Scientist: The site on this YlxR domain-containing protein spreads nonpolar side chains among acidic and polar ones, across helix, strand and loop. A binder has to cover the greasy parts without stranding a charge or a hydrogen-bonding group. Ours is a nanobody, numbered sequentially rather than by an antibody scheme.

Target: MKQKKIPLRKCIASQEMFPKKSLIRIVRTPDNEVLIDPTSKKSGRGAYLCAKEDYIDLAQKRKAIERALKVQVDPVLYDQLREYAKTVIHDE

Starting nanobody: QLQLVESGGGLVQAGGSMRLSCAASGSILYYSMGWHRQAPGKQRELVAAIFLSVIKYDDSVKGRFTISRDNTKNTVYLQMNSLKVEDTAVYYCARSRFLGSPPRYWGQGTQVTVSS

How do they meet?

Colleague: All structures and outcomes here are computed predictions, not experimental measurements. In the binder's CDR1, Y30 lies against target L35, D37, P38 and K42, and Y31 hydrogen-bonds to target E33. CDR2 covers target I36, P38, Q80, Y84 and T87. In CDR3, R97 forms a salt bridge with target E33, and F98 rests on target V76, L77 and Q80.

Scientist: The first step makes the binder substitutions L52V+V54I. Is that a gain or a loss for binding?

Colleague: A large predicted gain, and it becomes the running best. In CDR2, the shorter V52 keeps target P38 and Y84 but gives up I36. I54 settles against target E83 and Y84, which valine only grazed. Binder Y30 loses target L35, and binder S53 loses its hydrogen bond to T87. Redistributing nonpolar bulk may seat the loop better, though neither substitution is tested alone.

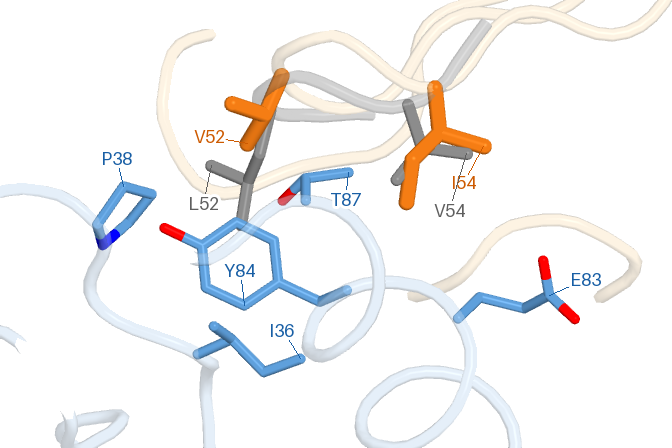
L52V+V54I near target I36, P38, E83, Y84 and T87, with old side chains gray, new ones orange and target residues blue. The close-ups each come from a single predicted structure, whose polar contacts are dashed; a bond that most other predictions lack is treated as absent in the text.

Scientist: Does I54R+F98L reduce the binder's hold on the target?

Colleague: Yes, the predicted hold is greatly reduced. Binder I54 lay on target E83 and Y84, and binder F98 on V76, L77 and Q80. Arginine adds charge and leucine removes a ring, which may spoil both patches, but the variant has no reliable pose to show it.

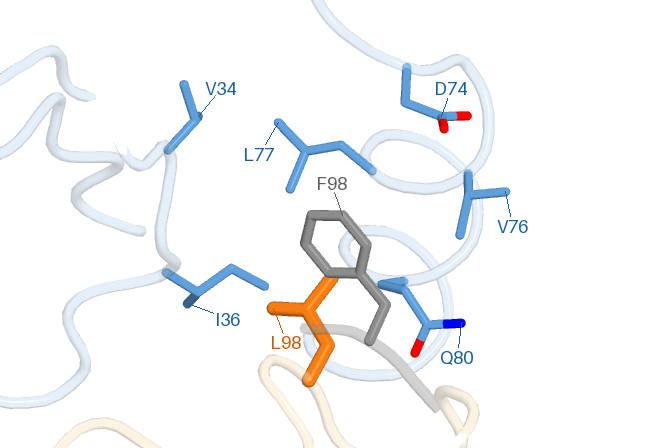
F98L beside target V34, I36, D74, V76, L77 and Q80.

Scientist: Describe the change in predicted affinity with Y31F+S53T.

Colleague: Predicted affinity falls sharply, and the binder's placement becomes uncertain. F31 lacks the hydroxyl that probably supplies the hydrogen bond to target E33. Binder S53 only brushed target T87, though a branched threonine could still disturb CDR2.

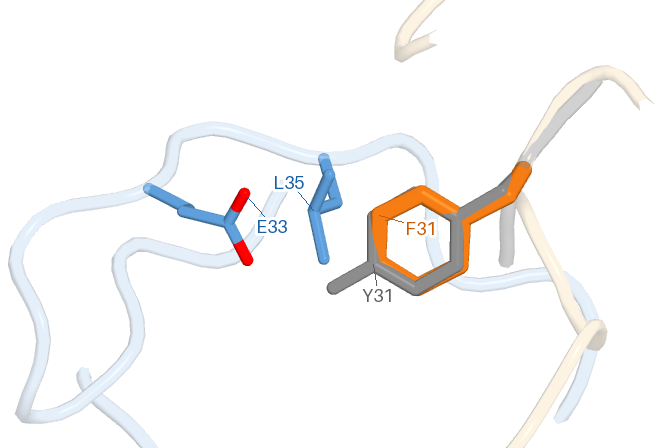
Y31F laid onto the earlier design's pose, with target E33 and L35.

Scientist: Is binding lower or higher after Y30K+Y31L+I54S+F98A?

Colleague: Much lower, by prediction. The binder loses rings that covered the target's E33 to K42 stretch and its V76 to Q80 patch, along with the isoleucine against Y84. No dependable pose remains. Lost packing surface is a plausible cause, but the blame cannot be divided.

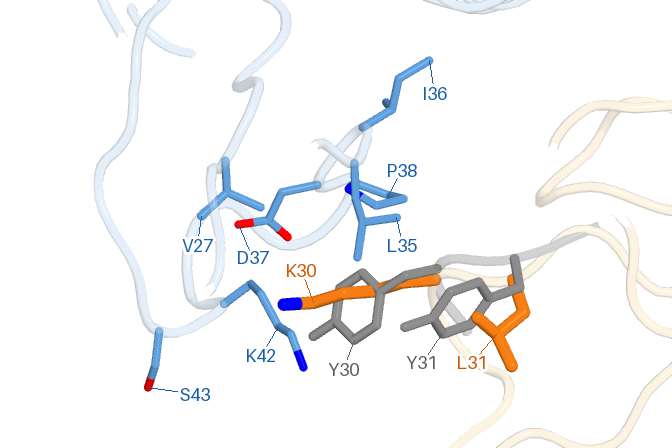
Y30K+Y31L overlaid on the earlier design's pose, near target L35, D37, P38 and K42.

Scientist: Does the F51W+S53K variant hold on more tightly?

Colleague: No, its modelled grip loosens. In CDR2, W51 reaches the same target residues as phenylalanine: I36, Q80 and Y84. K53 finds no lasting partner where serine skimmed T87, and binder V52 loses target Y84. The added bulk may nudge the loop out of position.

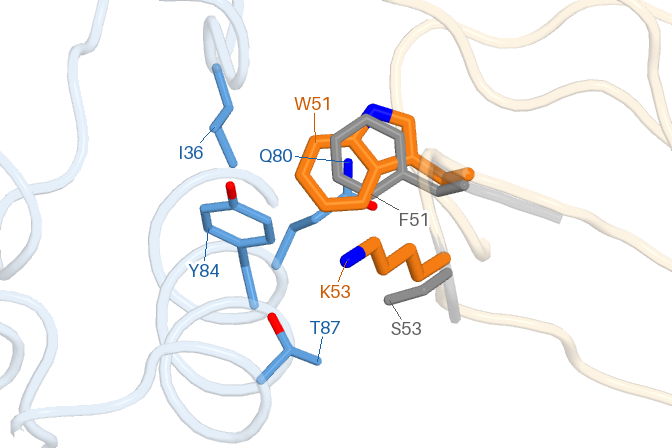
F51W+S53K with target I36, Q80, Y84 and T87.

Scientist: Is Y30Q+I54H a gain or a loss?

Colleague: A large predicted loss. Glutamine replaces the ring against target D37, P38 and K42, and histidine puts a polar ring where isoleucine met target E83 and Y84. Both may pack less well, although the new contacts cannot be read with confidence.

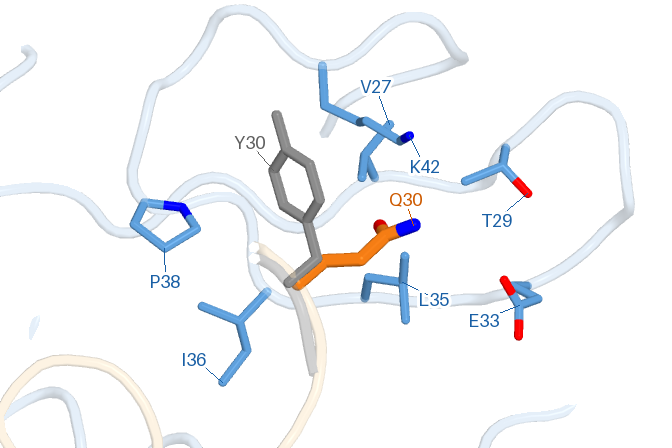
Y30Q placed on the earlier design's pose, near target L35, P38 and K42.

Scientist: Does Y31W+F51Y+S53D+S101E weaken the hold?

Colleague: Yes, the computed hold is far weaker, with no trustworthy pose. The binder's rings facing target E33 and I36 grow, and acids replace serines that lightly touched target T87 and V76. Crowding or repulsion from this acidic site could contribute, but that is conjecture.

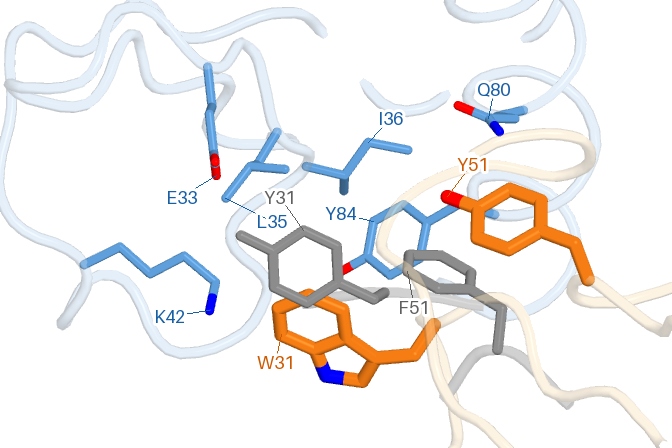
Y31W+F51Y with target E33, L35, I36, Q80 and Y84.

Scientist: What happens to predicted affinity with Y30E+Y31R?

Colleague: Predicted affinity drops steeply. The CDR1 tyrosines offered flat faces to target P38 and L35, and flexible, charged chains are probably poor replacements. Arginine could in principle pair with target E33, but no convincing pose supports that.

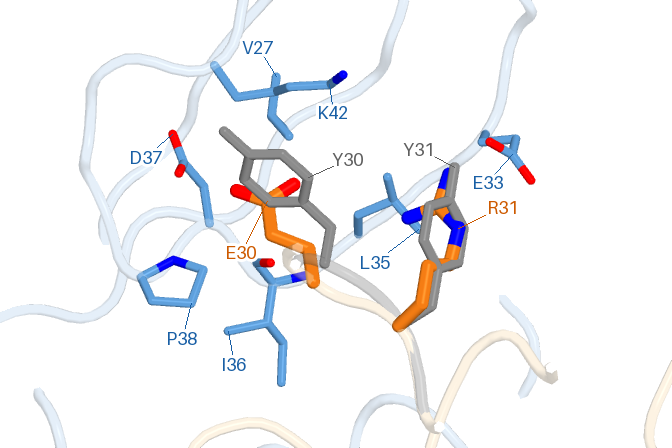
Y30E+Y31R set onto the earlier design's pose, with target E33, L35, D37, P38 and K42.

Scientist: Is binding lower or higher with Y30K+F98Y?

Colleague: Predicted binding is far lower. Lysine removes the binder's ring from target P38 and may bring positive charge near target K42. Y98 adds a hydroxyl to the ring that lay on target V76, L77 and Q80. With the pose unresolved, this step cannot separate their effects.

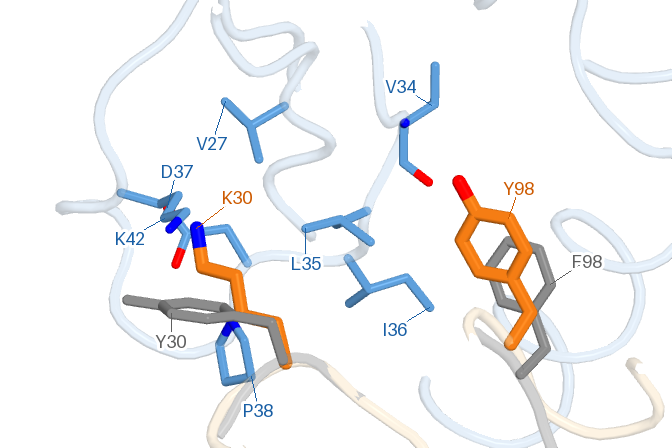
Y30K+F98Y laid onto the earlier design's pose, near target V34, L35, D37, P38 and K42.

Scientist: Does F98H+S101N tighten the grip?

Colleague: No, the expected grip is much looser. Both changes sit in CDR3, where F98 covered target V76 and L77, and S101 just reached V76. Histidine may be too polar for that patch, though the variant cannot be placed well enough to check.

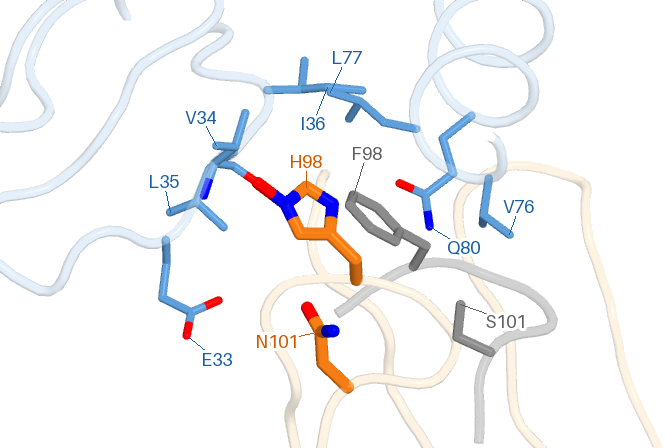
F98H+S101N beside target V34, V76, L77 and Q80.

Scientist: Would you call I54F+R97S+F98Y+R104K a gain or a loss?

Colleague: A large loss in the prediction, without a settled pose. S97 cannot keep arginine's salt bridge to target E33 and may be too short to reach L35. Binder positions 54 and 98, both already against the target, grow larger, while R104 had no consistent contact. No single cause stands out.

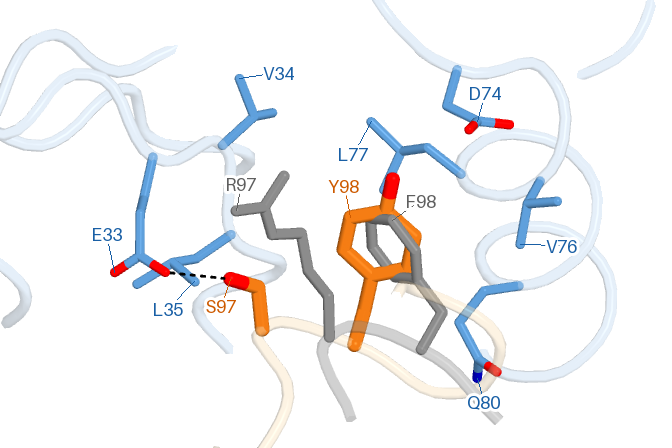
R97S+F98Y with target E33, V34, L35, V76, L77 and Q80.

Scientist: Does Y31H+S53Y reduce the hold?

Colleague: Yes, the modelled hold is much reduced. Histidine may not span target E33 and L35 as tyrosine did, and Y53 adds a large ring where serine scarcely met target T87. The pose is too uncertain to confirm either idea.

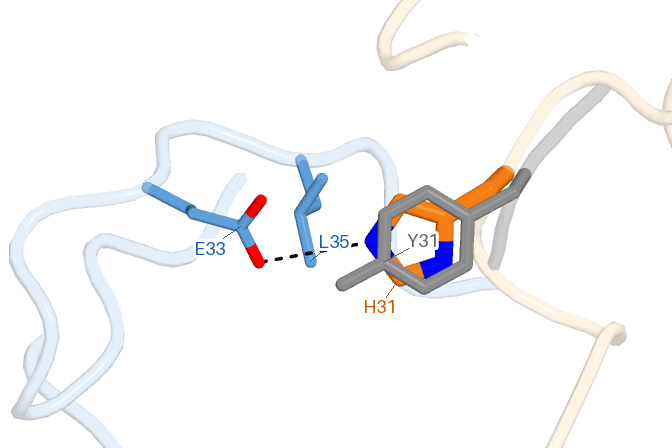
Y31H beside target E33 and L35.

Scientist: Describe the effect of F51Y+V52M on predicted affinity.

Colleague: Predicted affinity falls a long way, so the running best still carries only L52V+V54I. Binder Y51 keeps target I36 and Q80 but loses Y84. M52 adds target I36 to P38 and Y84, recovering the contacts of the original leucine. Touching more residues need not mean fitting better, and either the hydroxyl or the longer chain may unsettle CDR2.

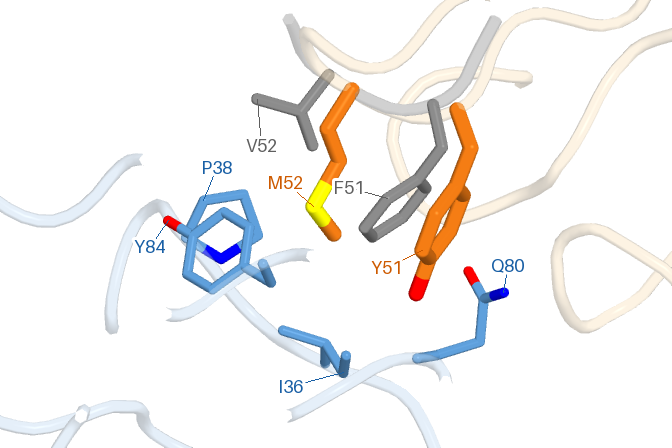
F51Y+V52M with target I36, P38, Q80 and Y84.

Scientist: Is binding lower or higher after R97Q+F98Y?

Colleague: Higher, by prediction, and both substitutions join the running best. Q97 gives up the salt bridge but lies against target E33 and L35 and hydrogen-bonds to the backbone of target V34. Y98 bonds to that residue's backbone too, keeping target V76, L77 and Q80 while adding contact with V34 and D74. Satisfying the strand's backbone plausibly outweighs the lost charge pair. F98Y also appeared in two heavy losses, so those may reflect its companions, or it may need Q97.

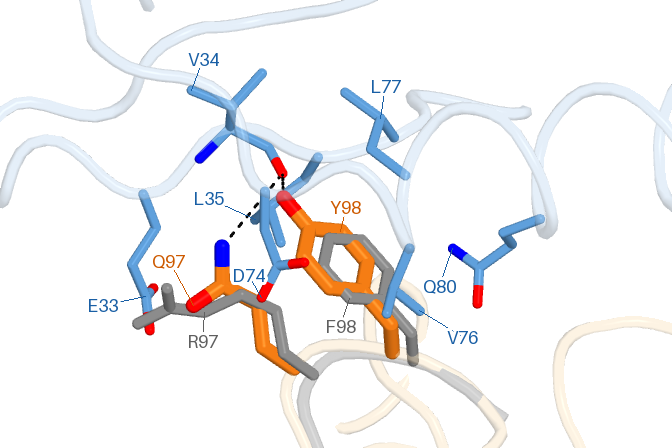
R97Q+F98Y with target E33, V34, L35, D74, V76, L77 and Q80.

Scientist: Does the S32V+S53E+L99F+S101I variant hold on more tightly?

Colleague: Yes, its predicted grip tightens, making it the running best. In CDR3, F99 keeps leucine's backbone hydrogen bond to target Q80 and now packs against that residue, while I101 rests on target V76, which serine hardly reached. Binder V32 newly grazes target Q80, and E53, like serine, only skims T87. Elsewhere, binder Y30 gains target T39, and binder K56 forms a salt bridge with target E83. Fuller nonpolar cover of the helix may help, but no substitution is isolated.

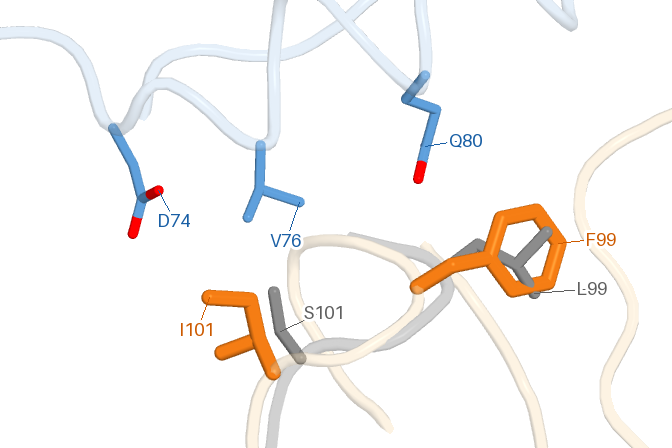
L99F+S101I beside target D74, V76 and Q80.

Scientist: Is L29Y+F51Y a gain or a loss?

Colleague: A predicted loss, so it is not kept. In CDR1, Y29 lies on target P38 and T39, where leucine only brushed T39. However, Y51 again loses target Y84, as does binder I54, and binder Q97 and F99 lose their packing against target E33 and Q80 respectively. Such scattered changes suggest a small shift of the whole binder.

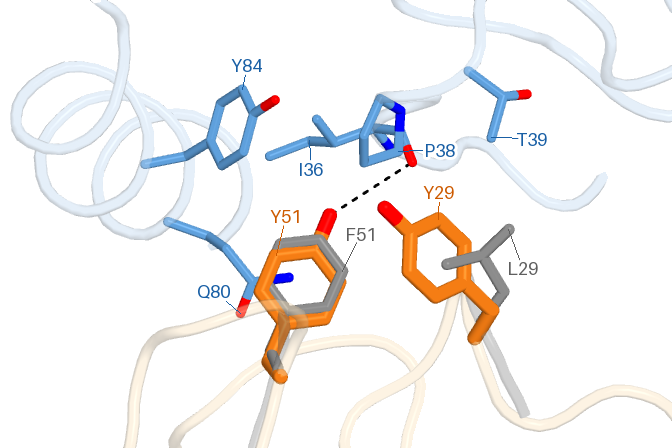
L29Y+F51Y with target I36, P38, T39, Q80 and Y84.

Scientist: Which design is best overall?

Colleague: The one carrying S32V+L52V+S53E+V54I+R97Q+F98Y+L99F+S101I. It is predicted to bind far better than the start, and its interface is modelled with confidence.

Final nanobody: QLQLVESGGGLVQAGGSMRLSCAASGSILYYVMGWHRQAPGKQRELVAAIFVEIIKYDDSVKGRFTISRDNTKNTVYLQMNSLKVEDTAVYYCARSQYFGIPPRYWGQGTQVTVSS

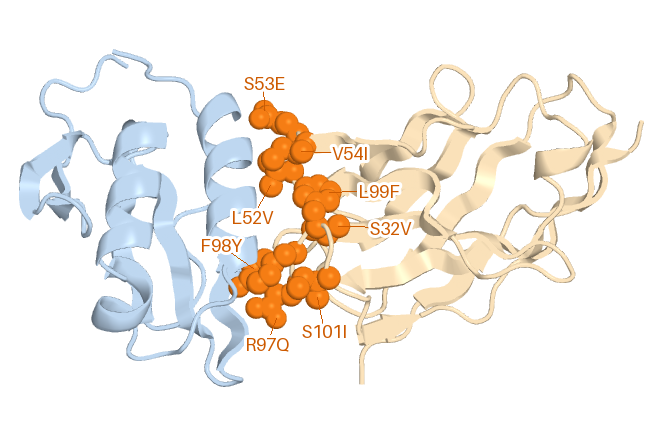
The whole final complex, with the target pale blue, the binder pale orange and side chains that differ from the start as orange spheres.

Scientist: What does this target want from a binder?

Colleague: The predictions favor tyrosines in CDR1, with Y30 over the target loop around P38 and Y31 bonded to target E33. In CDR2 they favor closely sized nonpolar residues, F51, V52 and I54, gathered around target Y84. In CDR3 they favor Q97 and Y98 hydrogen-bonding to the target's V34 backbone, with F99 and I101 covering target Q80 and V76. Binder K56 and R104 supply salt bridges to target E83 and E33 in the final model.

They disfavor variants that replace either of those CDR1 tyrosines, enlarge binder position 51 or 52, put a polar or aromatic residue at 54, or shrink the side chain at 98. Because every step changes several residues, these warnings apply to combinations. Overall, the predictions favor snug nonpolar packing, with polar groups placed where the target offers them a partner.